The binder covered a mostly loop-built surface of a leucine-rich repeat protein from Leptospira, where acidic side chains, glutamines and a lysine lay among exposed backbone groups.

Target sequence: MKFRLTKWIRLQKITICLFILTCFICELQAEEVEQGTYTDLTKALQNPSKVRVLNLSGQELATLPKEIGQLQNLQELYLNGNQLKTLPSEIEFLKKLKILRLYQNEFSSAEKERIRKALPNCEVDFGDK

Starting antibody Fv: VH: QVQLQESGPGLVKPSETLSLTCTVSGFLDEHLLYHWVRQAPGKGLEWLGVISYDGDPKYNTPFTSRLTISVDTSKNQFSLKLSSVTAADTAVYYCARFDLGNRMHWGQGTLVTVSS VL: EIVLTQSPDFQSVTPKEKVTITCRASQSVNNFLHWYQQKPDQSPKLLIKHATTLASGIPSRFSGSGSGTDFTLTINSLEAEDAATYYCQQNSSYPRTFGQGTKLEIK

Predicted complex (target, then binder):
Amino acid sequence: MKFRLTKWIRLQKITICLFILTCFICELQAEEVEQGTYTDLTKALQNPSKVRVLNLSGQELATLPKEIGQLQNLQELYLNGNQLKTLPSEIEFLKKLKILRLYQNEFSSAEKERIRKALPNCEVDFGDK
Amino acid sequence: QVQLQESGPGLVKPSETLSLTCTVSGFLDEHLLYHWVRQAPGKGLEWLGVISYDGDPKYNTPFTSRLTISVDTSKNQFSLKLSSVTAADTAVYYCARFDLGNRMHWGQGTLVTVSS
Amino acid sequence: EIVLTQSPDFQSVTPKEKVTITCRASQSVNNFLHWYQQKPDQSPKLLIKHATTLASGIPSRFSGSGSGTDFTLTINSLEAEDAATYYCQQNSSYPRTFGQGTKLEIK
């Protein structure tokens, strides 16, 4: 009887500890996801390894700064509605980039091909139909 | 902190050319666009046009025949010329630029009066 | 050319009240719609960009909503310093255009 009760108390403590740890892990994951999304390149460059999503759409850009290549963990980049004619060669450093949205810009056909070649594993969308 | 300042004559005769310069503190950013906007007395804002560092302008449709926007990167300036002005061109003229930090920088504006 | 139509043209408002200003675009601008505040004898000041994003240094009582053709600027608890003219502006296409403006006055 004493042995049964002690075992049950230990199992209960283990279950509570696992539950608390699971809650902390979920909370940390949620905070990391929220911190990984930026609309401000200056802030993004302060913590480049934390940047997962960068949305610079409609920011009146004539060119994209080469410092974009510092965002080694970037997965999604939105550059819609600017006046971009080229992207910097440093775009090829974005090895984890999965989505690149570039509609409503001023790219030539030659530059579009260069960008696709630079990012062969990325879904690059120029808004062509 | 970037600052923009409009300069030029405050009075222009009808049929002549209105000429303004915007001076940018520090340097012209090669990544950004530089705008001209005007506001007639008691009226709303009217976008005139924009220019890039490379000197590639775009103009509002009514002004395509009269408006020239240019850039002088060596002086950190961009300029506006509006030809064949009338009293309807009397306005406060603003130069403006977005920056990458979610801010918009406007000049203080300069009133240009078109009068005989 | 995309025409932006604001409503109302003018509103007289009691402090601490909620204010709503609308902007309707003649064709879709997606979320490329911005809101500006202009006080008398001052340059315009950016409040909201991309329909919903609060500009740096703007108080949280300002908010924006909408997409496509119908947009709203909200001031949740009006302060005396919010007396100004408000403009919407689109940068979805050239030419860039502004709404006609909405003037707010304090009662």

Binder residues are marked HC (heavy chain) or LC (light chain), unmarked residues belong to the target, and numbering is sequential along each chain. Initially, HC H35, HC F98, LC N91 and LC R96 surrounded target E60, while HC D56 and HC K58 formed salt bridges with K85 and E106. All structures and shifts in binding were computed, and none was checked experimentally.

## Variant 1

LC N to D at position 91 scored far below the starting design. The CDR-L3 asparagine had hydrogen-bonded to E60, and the variant could not be placed reliably. Repulsion between neighbouring carboxylates was a likely cause.

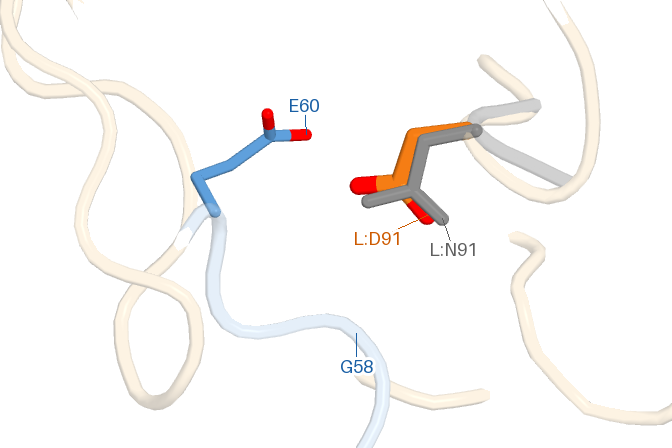
LC N to D at position 91 is overlaid on the earlier pose near G58 and E60, with the old side chain gray, the new orange and the target blue. Throughout, dashed lines are the polar contacts of just the one model drawn; the description keeps to bonds found in a majority of the models.

## Variant 2

HC G to S at position 101, HC N to H at position 102 and LC S to N at position 92 were together superior by the score and were carried forward. In CDR-H3, histidine replaced glancing contacts with packing and hydrogen bonds at T39 and Q59. HC S101 only grazed D40, and LC N92 preserved the bonds to Q104. No mutation's contribution was isolated.

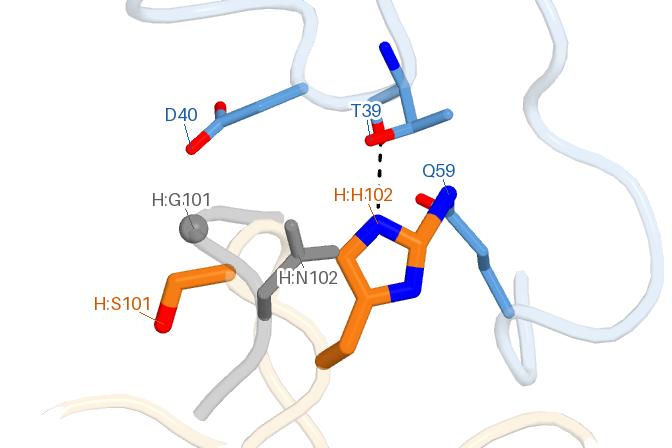
HC N to H at position 102 and G to S at position 101 appear with T39, D40 and Q59.

## Variant 3

HC L to V at position 32 with HC D to A at position 54 scored above the running best and replaced it. Valine, like leucine, only brushed E60 and A62, while alanine gave up a faint contact with K85. Elsewhere, HC S101 gained a hydrogen bond to D40 and HC D56 no longer lay near the like-charged E106, suggesting an indirect benefit.

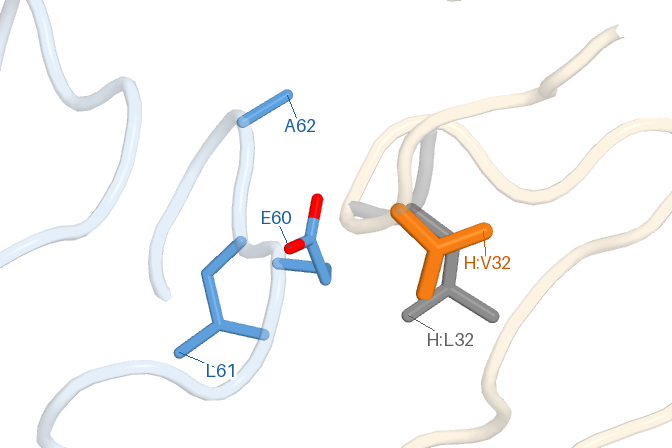
HC L to V at position 32 is shown beside E60, L61 and A62.

## Variant 4

Combining HC S to T at position 101 with LC N to E at position 92 was far inferior by the score. Threonine rested against T42 without serine's hydrogen bonds to D40 and T42, and glutamate lost the bonds to Q104. Either loss could have mattered.

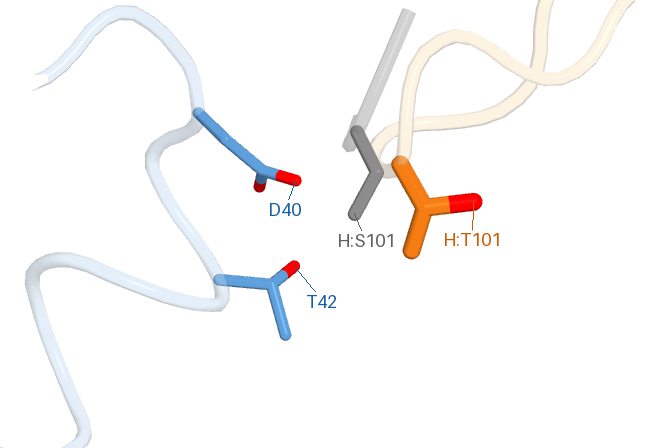
HC S to T at position 101 is shown with D40 and T42.

## Variant 5

HC D to E at position 56 scored below the running best. The longer CDR-H2 side chain kept the salt bridge to K85 and added packing against it, so the contacts did not explain the decline.

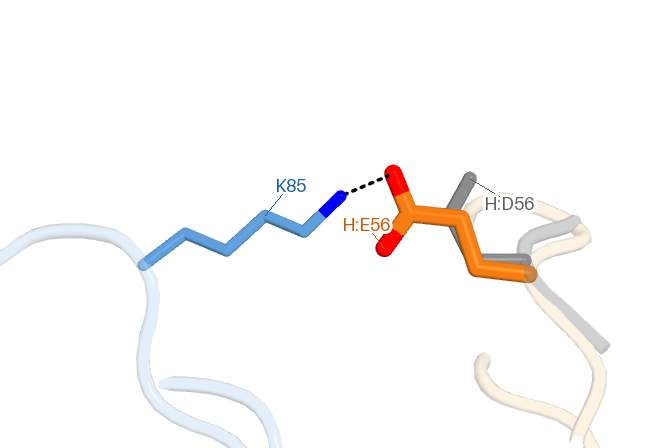
HC D to E at position 56 appears beside K85.

## Variant 6

With HC V to D at position 32, the design scored far below the running best. The CDR-H1 valine had lightly contacted E60 and A62, and no dependable pose emerged for aspartate. A negative charge near E60 was plausibly unfavourable.

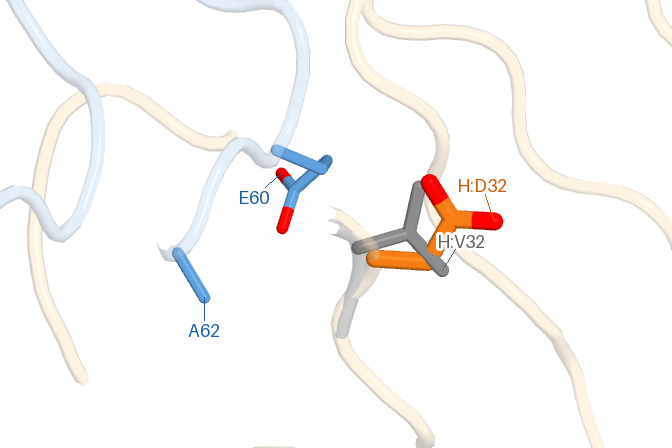
HC V to D at position 32 is overlaid on the earlier pose near E60 and A62.

## Variant 7

HC R to K at position 103 plus LC F to W at position 32 scored about level with the running best and was not retained. Neither basic residue contacted the target steadily. Tryptophan extended the ring's packing from S57, G58 and G81 to N80 and Q104, but hydrogen bonds from LC H50 to S57 and the LC N92 side chain to Q104 disappeared, perhaps offsetting this.

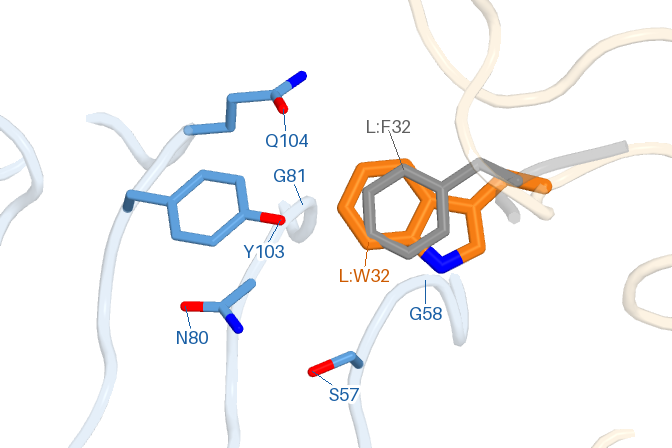
LC F to W at position 32 is shown with S57, G58, N80, G81, Y103 and Q104.

## Variant 8

HC L to A at position 100, HC H to Q at position 102 and LC Y to R at position 94 were jointly much inferior by the score. Leucine had skimmed the surface around L41, histidine had lain against Q59, and tyrosine had packed and hydrogen-bonded at Q83. The new pose was too uncertain to show which contacts survived.

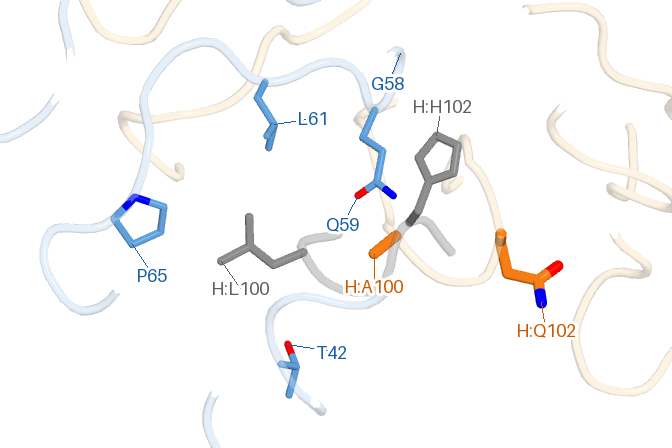
HC L to A at position 100 and H to Q at position 102 are overlaid on the earlier pose near T42, Q59 and P65.

## Variant 9

A variant carrying HC E to I at position 30, HC L to R at position 33 and LC H to T at position 50 scored far below the running best. Isoleucine kept the main-chain bond to T63. Arginine traded packing against E60 and Q83 for bonds to the N82 and Q83 backbone, while LC Y94 lost its bond to Q83. The short threonine lost histidine's bonds to the S57 and G58 backbone, possibly through insufficient reach.

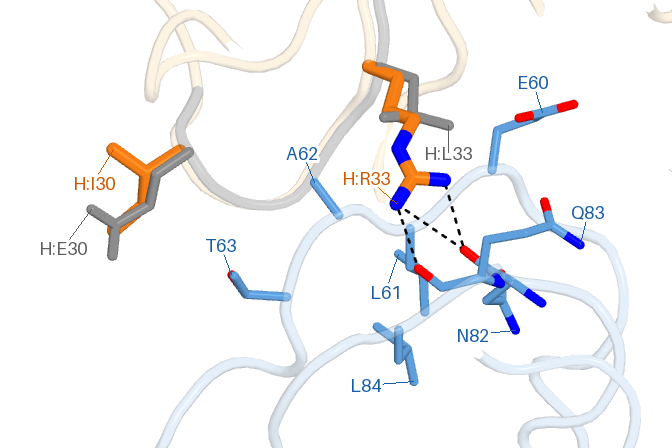
HC L to R at position 33 and E to I at position 30 appear with E60, A62, T63, N82 and Q83.

## Variant 10

HC L to E at position 100 with HC H to T at position 102 was far inferior by the score. Glutamate gained a hydrogen bond to T42 and threonine still met Q59, but the HC S101 bond to D40 and the LC N92 backbone bond to Q104 were lost. Another acid near D40 may have been costly.

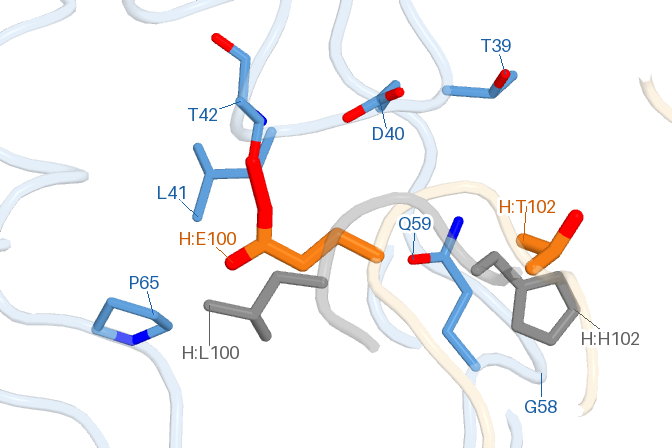
HC L to E at position 100 and H to T at position 102 are shown with D40, T42 and Q59.

## Variant 11

Two reversions, HC V to L at position 32 and HC H to N at position 102, together scored far below the running best. Their own contacts with E60, A62 and Q59 persisted and offered no explanation. LC N92, however, lost its hydrogen bonds to Q104, suggesting an effect across the interface.

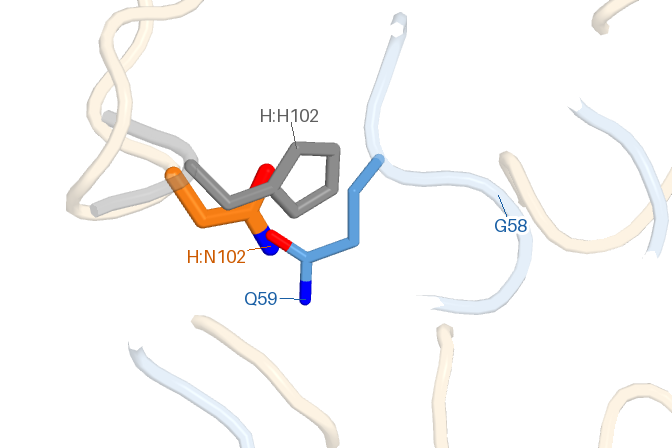
HC H to N at position 102 appears beside G58 and Q59.

## Variant 12

HC F to V at position 98 proved much inferior by the score. Both side chains packed against E60, but with valine LC N92 no longer bonded to Q104. The larger aromatic ring may have helped hold the two chains in position on the target.

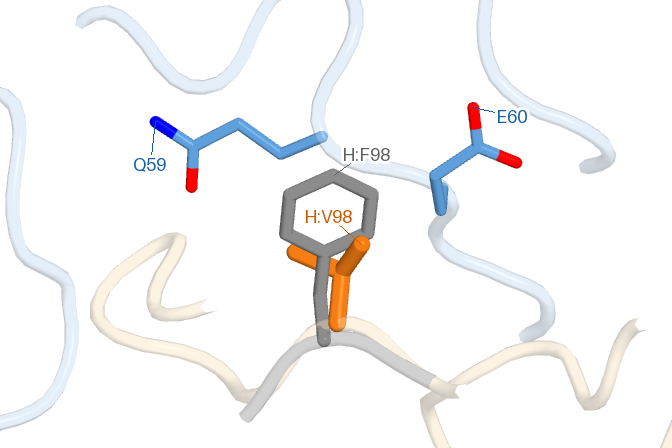
HC F to V at position 98 is shown near Q59 and E60, with the old binder overlaid on the new pose.

## Variant 13

Pairing HC F to N at position 98 with HC L to R at position 100 scored far below the running best. Asparagine kept contact with E60 and added a bond to the Q59 backbone, while arginine, like leucine, made only marginal contacts. These contacts did not account for the drop, though lost hydrophobic character might have.

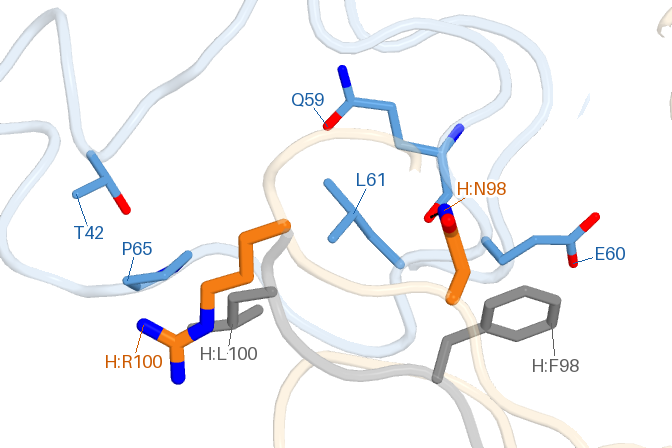
HC L to R at position 100 and F to N at position 98 appear with T42, Q59, E60 and P65.

## Variant 14

HC S to N at position 52, HC D to N at position 56 and LC R to P at position 96 were collectively far inferior by the score, with no reliable pose. Serine had merely grazed A62, but the other mutations removed the charges that paired with K85 and E60. Proline could also have distorted CDR-L3.

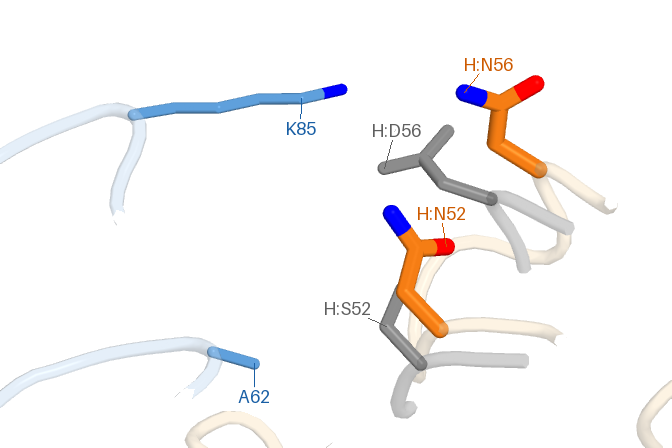
HC D to N at position 56 and S to N at position 52 are overlaid on the earlier pose near A62 and K85.

## Variant 15

With HC H to W at position 31 and LC R to Y at position 96, the design scored far below the running best. Histidine had bonded to A62 and T63 and lain against P65, and arginine had paired with E60. The variant's placement was uncertain, and either tryptophan's bulk or the missing positive charge could have been responsible.

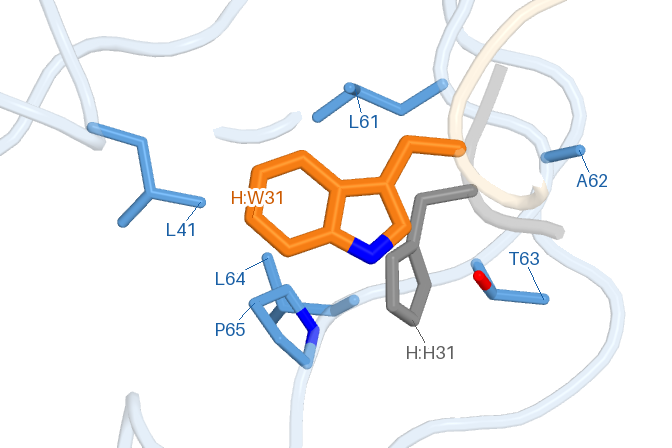
HC H to W at position 31 is shown with L41, A62, T63 and P65.

## Variant 16

HC H to L at position 102 plus LC Y to L at position 94 was greatly inferior by the score. HC L102 maintained packing against Q59, but LC L94, lacking tyrosine's ring and hydroxyl, scarcely reached Q83. HC K58 also lost its packing against Q83 and LC N92 its bonds to Q104, suggesting that this region had loosened.

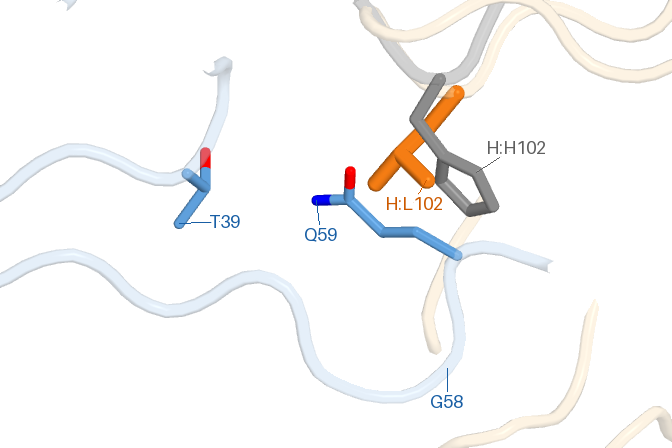
HC H to L at position 102 appears with T39, G58 and Q59.

## Variant 17

LC N to I at position 91 scored above the running best and was kept. Isoleucine exchanged hydrogen bonds to E60 and the G58 backbone for packing against G58, whose backbone gained a bond from HC H102. Nonpolar cover probably suited this glycine, while E60 still had other polar partners.

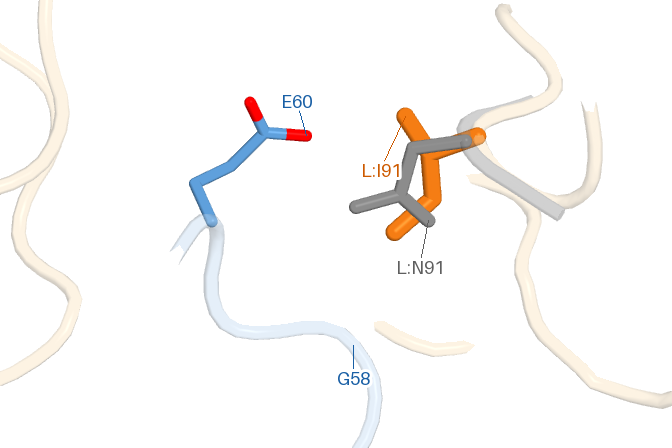
LC N to I at position 91 is shown beside G58 and E60.

## Final design and interface preferences

Variant 17 was the overall best and scored far above the start, with a confidently predicted interface. Its accumulated changes were HC V32, HC A54, HC S101, HC H102, LC I91 and LC N92.

Final sequence: VH: QVQLQESGPGLVKPSETLSLTCTVSGFLDEHVLYHWVRQAPGKGLEWLGVISYAGDPKYNTPFTSRLTISVDTSKNQFSLKLSSVTAADTAVYYCARFDLSHRMHWGQGTLVTVSS VL: EIVLTQSPDFQSVTPKEKVTITCRASQSVNNFLHWYQQKPDQSPKLLIKHATTLASGIPSRFSGSGSGTDFTLTINSLEAEDAATYYCQQINSYPRTFGQGTKLEIK

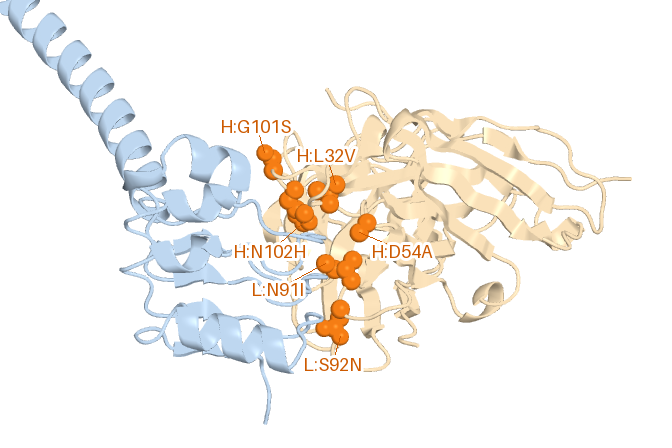
The final complex is shown with the target pale blue, the binder pale orange and side chains differing from the start as orange spheres.

The predictions favoured enclosing E60 with a positive charge at LC 96, a hydrogen-bonding histidine at HC 35, an aromatic ring at HC 98 and a nonpolar side chain at HC 33. Around G58, they favoured isoleucine at LC 91, an aromatic residue at LC 32, and histidines at LC 50 and HC 102 to bond with the exposed backbone. Aspartate was preferred to glutamate at HC 56, opposite K85.

The best-scoring model also joined HC H31 to T63, HC S101 to D40 and T42, HC K58 to E106, LC Y94 to Q83 and LC N92 to Q104. Many of these preferences rested on combined mutations, and HC H35 and HC K58 were never varied. The predictions disfavoured aspartate near E60 at LC 91 or HC 32, a smaller residue at HC 98, and combinations that removed LC R96, LC Y94 or the leucine at HC 100.